# Designing a minibinder against a YgiT-type zinc finger protein

The target was a YgiT-type zinc finger domain-containing protein from Eubacteriales, and the sequence used may represent a single domain of it.

Target sequence: MKIIKCLFCSKPTTLHNINVQKKIKGKVITLTGAPVYYCQPCNETFQAKETQEVFRYISDRGLDEKLILFNYDDMSKKLY

The starting design, a helical minibinder of 70 residues: NKKELEELLKLLRKYYREYRSGRKNEEIFKEIKEALARITGKEGELYFYYYDNEEIIEAAANILLEFQLQ

Predicted structure:
Amino acid sequence: MKIIKCLFCSKPTTLHNINVQKKIKGKVITLTGAPVYYCQPCNETFQAKETQEVFRYISDRGLDEKLILFNYDDMSKKLY
Amino acid sequence: NKKELEELLKLLRKYYREYRSGRKNEEIFKEIKEALARITGKEGELYFYYYDNEEIIEAAANILLEFQLQ
Repeated sequence: MKIIKCLFCSKPTTLHNINVQKKIKGKVITLTGAPVYYCQPCNETFQAKETQEVFRYISDRGLDEKLILFNYDDMSKKLY
Repeated sequence: NKKELEELLKLLRKYYREYRSGRKNEEIFKEIKEALARITGKEGELYFYYYDNEEIIEAAANILLEFQLQ
């Protein structure tokens, strides 16, 4: 079992699914239900690899030109 | 490459410490770009030159998280 540690305090993080926003080409794109690692002591989140890959897919395919709201589960089915 | 990843982590922590204090440190982004270029094998700053500051911080965090998974 692999535990992801906070980059700032090295304490264990927990996995959560939240709404994550990213600015792509000057627009704020929202990805709902996306996995992140949360560090409670620091109150910081880190995007999971899968979240990053979905945002990359959205940008690479130009989907951000048509929509500003995406669902992680829907996008991950197209990517994986 | 572990030494380079440790240096990248120190730079990222320095950035976040200064950000939380409200200080601006434009030099830190150049240092992070250079460290990323060394770690990824992309010479010079041209590959990361077009990244804005937020994208550079995200890239650094992503690489360090990937290192934990190895």

The target site combined an N-terminal loop carrying the hydrophobic I4, L7 and F8, strands bearing K22, E44 and F46, and a helix presenting K49 and Q52. All structures were predicted, and each outcome was computed from them rather than measured.

In binder helix 1, L9, L12, R13 and Y16 met target L7 and F8, while R20 paired with target E44. In helix 4, L64, L65, Q68 and L69 covered target I4, L7 and F46, flanked by polar contacts from binder E58, N62 and E66. Each round made replacements in the baseline, the best design so far, and was compared with it.

## Round 1: R13K

The replacement R13K left predicted affinity about the same, and the baseline stood. Like arginine, lysine lay against target F8 and hydrogen-bonded to S10. It lost the hydrogen bond to the target L7 backbone, but both it and binder L12 now packed against L7, which may have compensated.

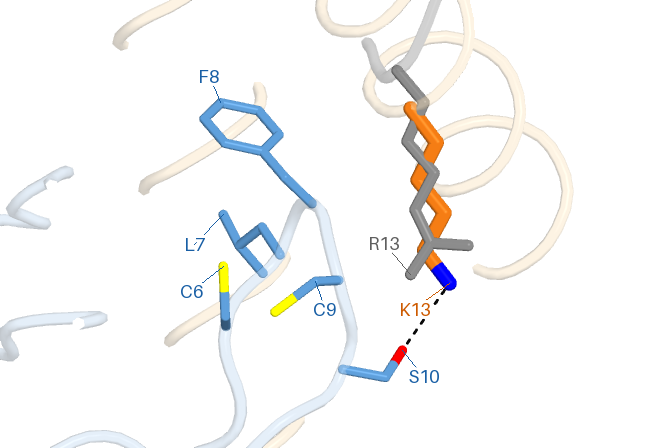
R13K beside target L7, F8 and S10, with the old side chain gray, the new one orange and target residues blue. These views use one predicted model apiece and draw its polar contacts as dashes; some don't hold up in repeat predictions, and the text doesn't count them.

## Round 2: R13Y and E66W

Together, R13Y and E66W ranked far worse and were discarded. Binder R13 had hydrogen-bonded to the target loop, and E66 had formed a salt bridge with target K49. The variant could not be placed reliably on the target. Bulky aromatics may have suited these polar contacts poorly, though neither replacement was tested alone.

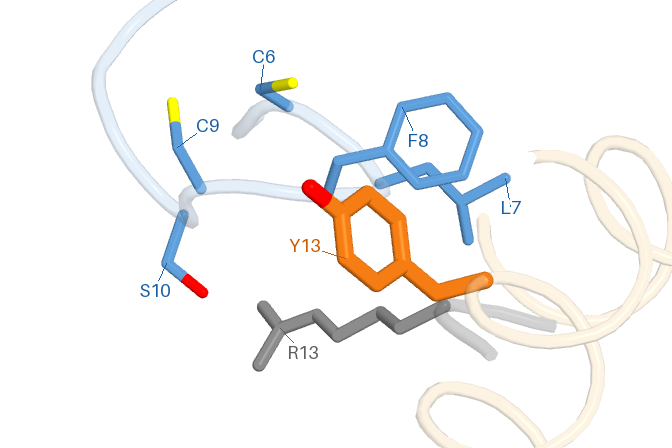
R13Y beside target L7, F8 and S10.

## Round 3: K14E and L69N

The predicted effect of K14E with L69N was negative, so neither was kept. Binder K14 had made no consistent target contact, whereas L69 had rested on target I4. Putting a polar amide against that hydrocarbon was a plausible cost, but the variant's binding mode was too uncertain to confirm it.

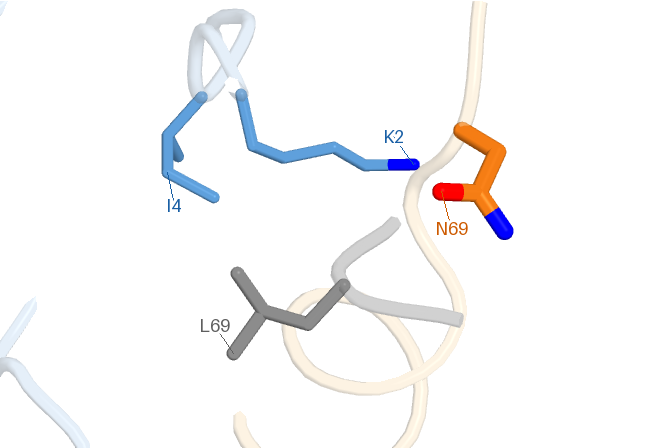
L69N near target K2 and I4, with the variant superimposed on the earlier design's pose.

## Round 4: L9D, Y16I and N62L

Predicted affinity fell sharply with L9D, Y16I and N62L, and the set was rejected. Binder L9 and Y16 had covered target L7 and F8, while N62 had hydrogen-bonded to target Q52. No dependable arrangement emerged. Possible causes included a charge beside the hydrophobic loop, a shorter reach toward F8 and leucine's inability to form a side-chain hydrogen bond.

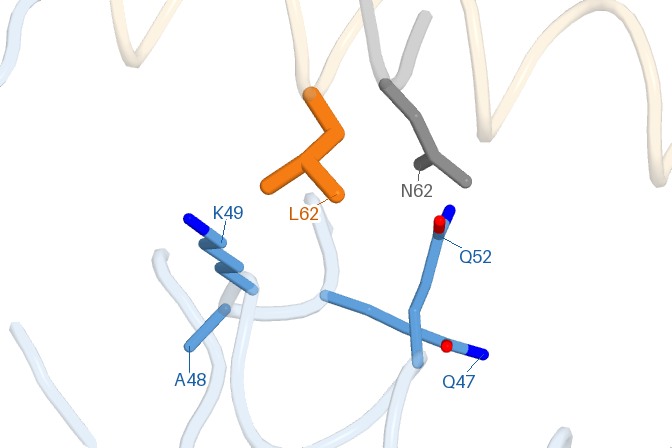
N62L near target Q47, K49 and Q52.

## Round 5: E58Y, N62V and L69M

The combination of E58Y, N62V and L69M was expected to hurt binding and was dropped. It removed the carboxylate paired with target K22 and the amide bonded to target Q52, and altered the side chain on target I4. Losing polar partners may have mattered, but the new contacts could not be modelled with confidence.

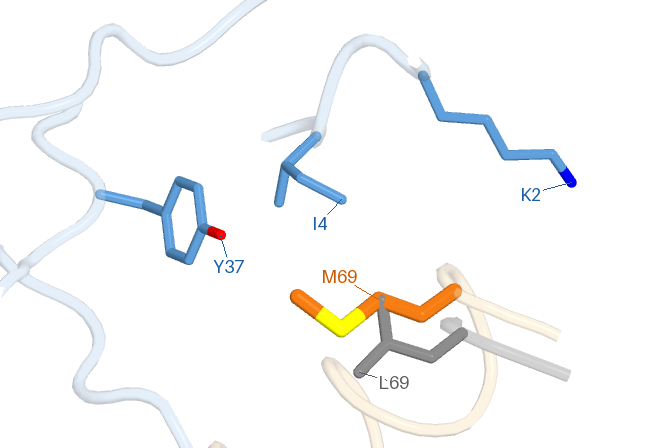
L69M near target K2, I4 and Y37.

## Round 6: Y16R

Y16R was predicted to stabilize the complex and entered the baseline. Tyrosine had simply packed against target F8. Arginine preserved that contact, extended along target C42 and E44, hydrogen-bonded to the C42 backbone and formed a salt bridge with E44. Its aliphatic stem and charged tip apparently suited a place where an aromatic ring adjoined an acid.

Elsewhere, binder E58 gained packing against target K22, while binder R20 and Q70 lost their hydrogen bonds to target C42 and K2, respectively.

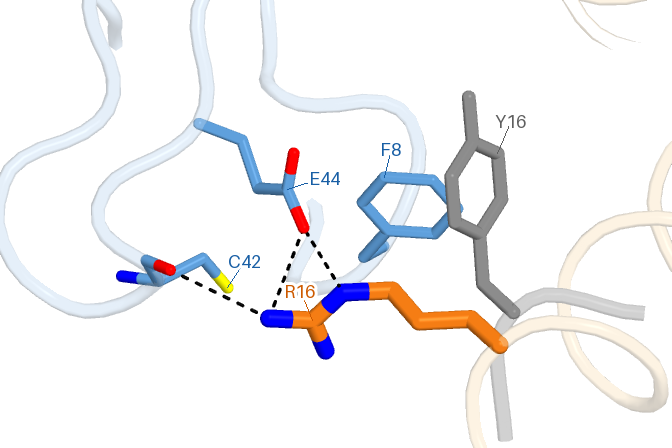
Y16R beside target F8, C42 and E44.

## Round 7: E58H

E58H ranked worse, so glutamate stayed. Histidine touched target Q47 and made a backbone hydrogen bond to Q52, but gave up the packing and salt bridge with K22. Binder R16 also lost some of its hold on target C42 and E44, although binder E66 gained packing against K49. The new contacts seemingly did not repay the losses.

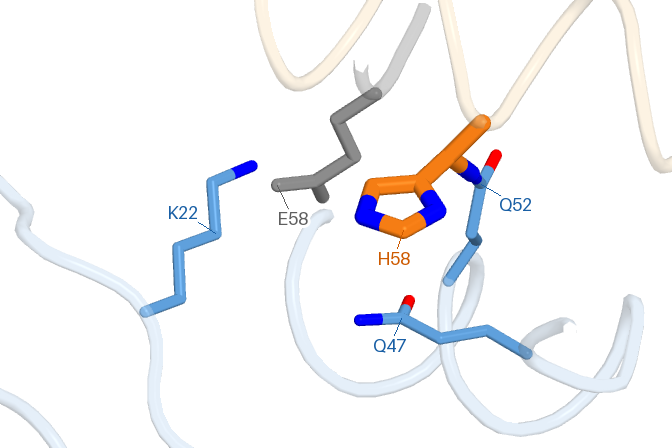
E58H near target K22, Q47 and Q52.

## Round 8: A61R and E66N

Predicted affinity rose greatly with A61R and E66N, and both were carried forward. Binder A61 had only grazed target L7. Arginine reached the target strand, forming a salt bridge with E44, hydrogen-bonding to the T45 backbone and lying against F46. Binder E66 had no lasting contact in this baseline, whereas N66 hydrogen-bonded to target Q52.

Both positions thus gained partners, although binder R16 stopped packing against target C42. This round alone could not divide the credit.

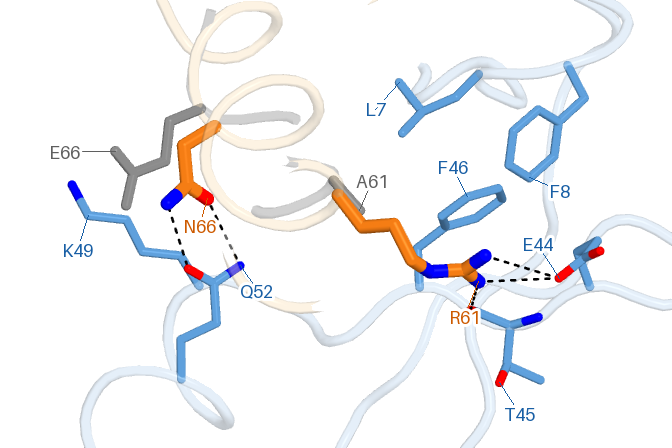
A61R and E66N with target E44, T45, F46 and Q52.

## Round 9: R13M and R16M

R13M with R16M had a strongly negative predicted effect, and the arginines were retained. Both methionines still touched target F8, but the hydrogen bonds to the L7 and C42 backbones disappeared, as did the salt bridge from position 16 to target E44. Among other shifts, binder R20 paired with E44 without rescuing the design. Hydrophobic contact alone appeared insufficient for this pair of positions.

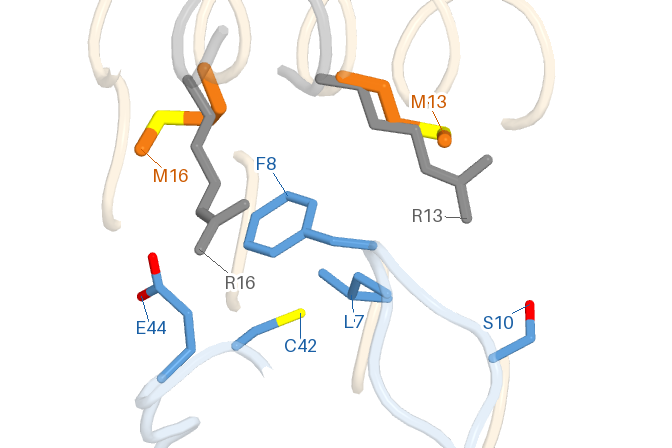
R16M and R13M beside target L7, F8, C42 and E44.

## Round 10: K3E, A59H and F67A

The ranking hardly moved with K3E, A59H and F67A, which were not adopted. None of these positions engaged the target consistently, before or after. Binder N66 gained packing against target K49, while binder E58 lost its packing against K22.

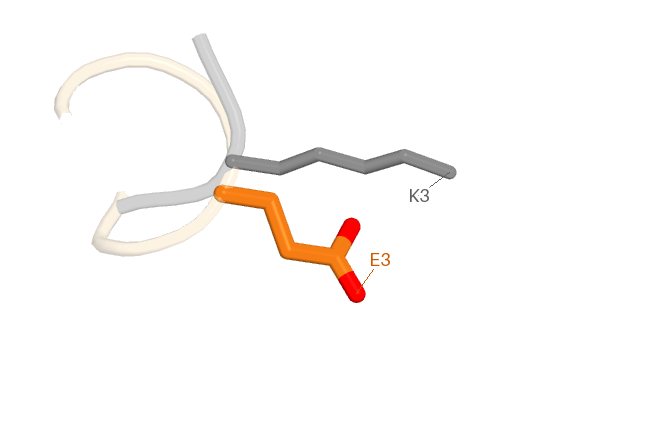
K3E, with no target residue near enough to draw.

## Round 11: K10R

K10R was predicted to be roughly neutral, leaving the baseline unchanged. Neither side chain held a target contact, and the positive charge was conserved, so the interface presumably had little to respond to.

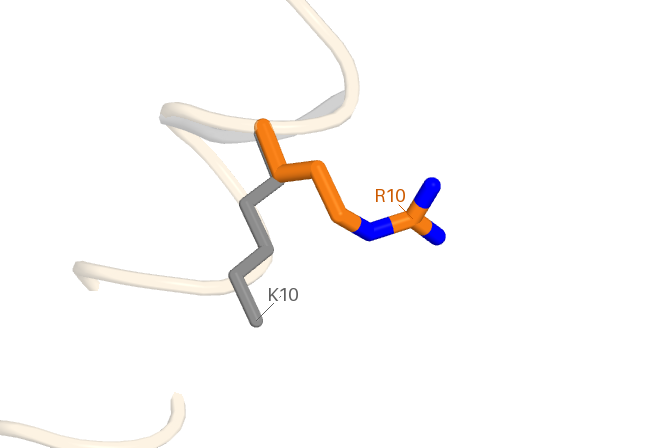
K10R, with no target residue within drawing range.

## Round 12: R61F

R61F was predicted to destabilize the complex severely and was rejected. Phenylalanine nestled against target L7, F8 and F46, but could not reproduce arginine's salt bridge to E44 or hydrogen bond to the T45 backbone. This single replacement suggested that much of the value of R61 lay in its polar tip, even in hydrophobic surroundings.

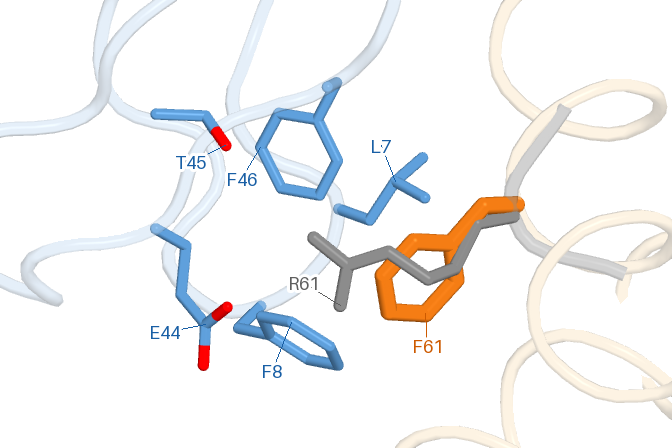
R61F among target L7, F8, E44, T45 and F46.

## Round 13: E54Q, E55W and L65M

E54Q, E55W and L65M ranked about level with the baseline and were not kept. Binder position 54 lost a salt bridge to target K23, and position 55 went from brushing target K23 to brushing K22. Methionine at 65 maintained contact with target Y37 and F46 while exchanging I4 for L7, and binder Q68 also slipped off I4. Position 65 seemed to tolerate another hydrophobic shape, though opposing effects could have cancelled.

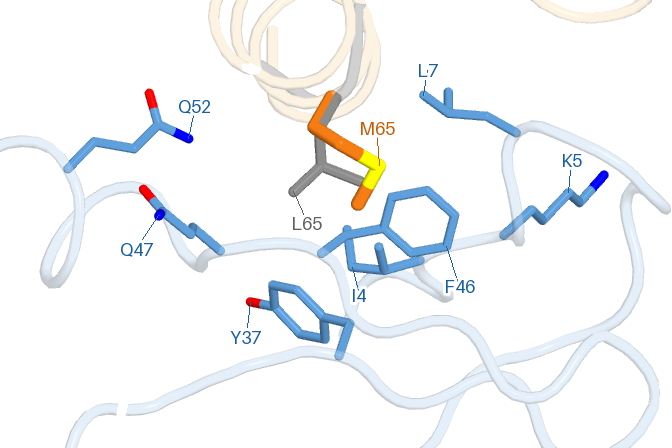
L65M among target I4, L7, Y37 and F46.

## Round 14: L9G, L12K and N62D

L9G, L12K and N62D were expected to hurt considerably, and the baseline held. The binder leucines had covered target L7 and F8, and N62 had leaned on target Q52. The variant had no trustworthy placement. Glycine and lysine probably covered the hydrophobic loop poorly, but the new acid could also have contributed.

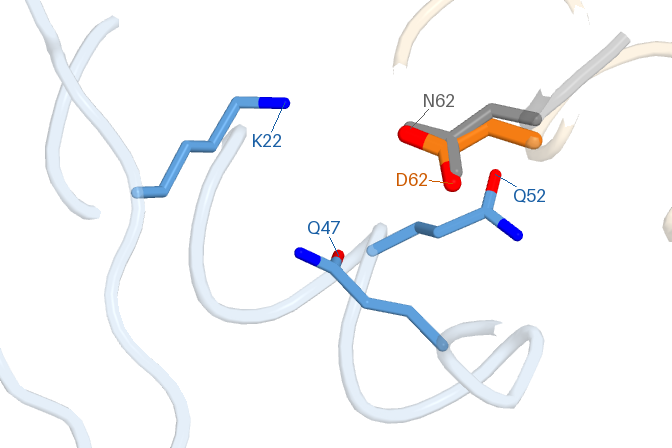
N62D near target K22, Q47 and Q52.

## Round 15: R13N, R16E and N62E

With R13N, R16E and N62E, predicted affinity fell steeply, and all were discarded. The set shortened the side chain that had reached the target L7 backbone, reversed the charge facing target E44 and introduced an acid near target Q52. Repulsion from E44 was a reasonable suspicion, although no reliable complex was available to inspect.

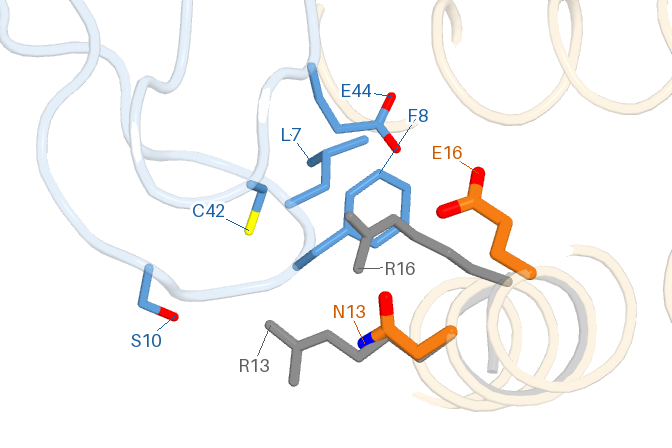
R16E and R13N near target L7, F8, C42 and E44, with the variant overlaid on the earlier design's pose.

## Round 16: E58L and L65P

The pair E58L and L65P ranked far worse and was set aside. Binder E58 had paired with target K22, and L65 had sat against target I4, Y37 and F46. The variant's position remained uncertain. Leucine could not form the salt bridge, and proline, lacking a backbone amide hydrogen, may have distorted helix 4.

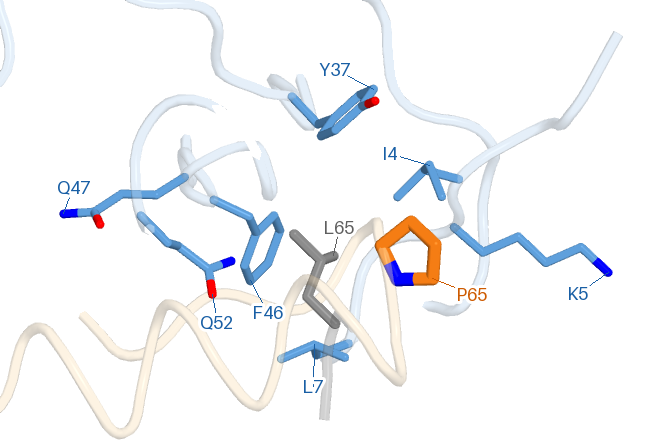
L65P near target I4, Y37 and F46, with the variant superimposed on the earlier design's pose.

## Round 17: Y15Q, Y50G and L65I

Y15Q, Y50G and L65I had a positive predicted effect and joined the baseline. Binder positions 15 and 50 made no persistent target contact in either form. Isoleucine at 65 kept target Y37 and F46 and traded I4 for L7. Methionine had made the same trade in a neutral round, so the contacts alone did not explain the gain. Isoleucine's branched shape or an indirect effect of replacing the tyrosines might have been responsible.

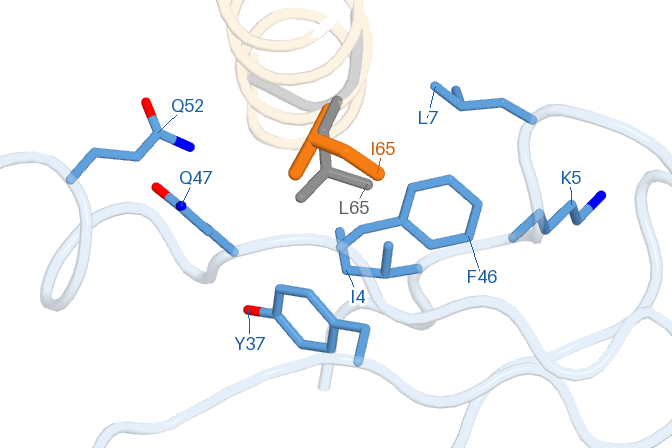
L65I among target I4, L7, Y37 and F46.

## Round 18: E43K and L46P

E43K with L46P made little difference to predicted affinity, and neither was adopted. Both positions lay in binder helix 3 and lacked stable target contacts before and after, which may explain why even a charge reversal and a proline were tolerated.

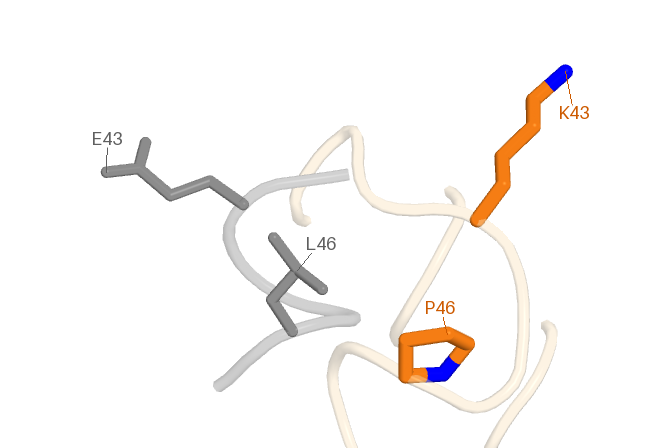
E43K and L46P, with the old binder overlaid on the new pose and no target residue close enough to draw.

## The final design and the target's preferences

The best design came from round 17. It carried Y15Q, Y16R, Y50G, A61R, L65I and E66N, and ranked far better than the starting design.

Final sequence: NKKELEELLKLLRKQRREYRSGRKNEEIFKEIKEALARITGKEGELYFYGYDNEEIIEAARNILINFQLQ

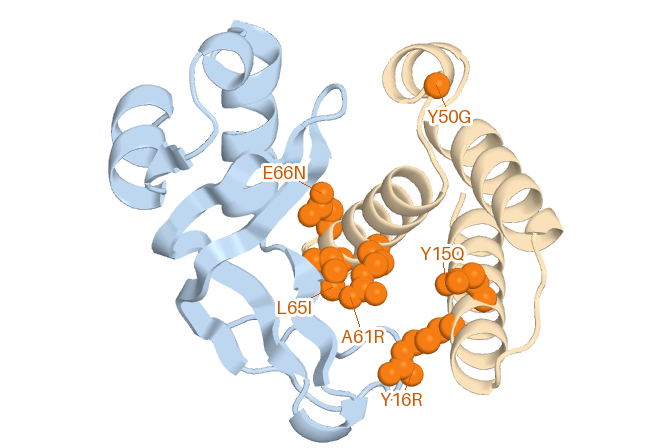
The whole final complex, with the target pale blue, the binder pale orange and side chains that differ from the start as orange spheres.

The predictions favored a hydrophobic center bordered by matched polar groups. In the final model, binder L9 and L64 covered target L7, L12 covered F8, and Q68 and L69 lay against I4. A hydrophobic side chain at binder position 65, isoleucine in the best design, met target L7, Y37 and F46.

Around this center, the predictions favored arginines at binder positions 16 and 61, each combining packing on an aromatic ring, a hydrogen bond to the target backbone and a salt bridge to target E44. They also favored arginine or lysine at 13 beside the target loop and glutamate at 58 opposite target K22. Asparagines at 62 and 66 suited target Q52, although neither was tested in isolation.

The predictions argued against trading the interface arginines for purely hydrophobic side chains or giving up the acid at 58. Less directly, since the evidence came from combined replacements, they disfavored polar residues or glycine at 9, 12 and 69, an acid at 16, and proline within helix 4.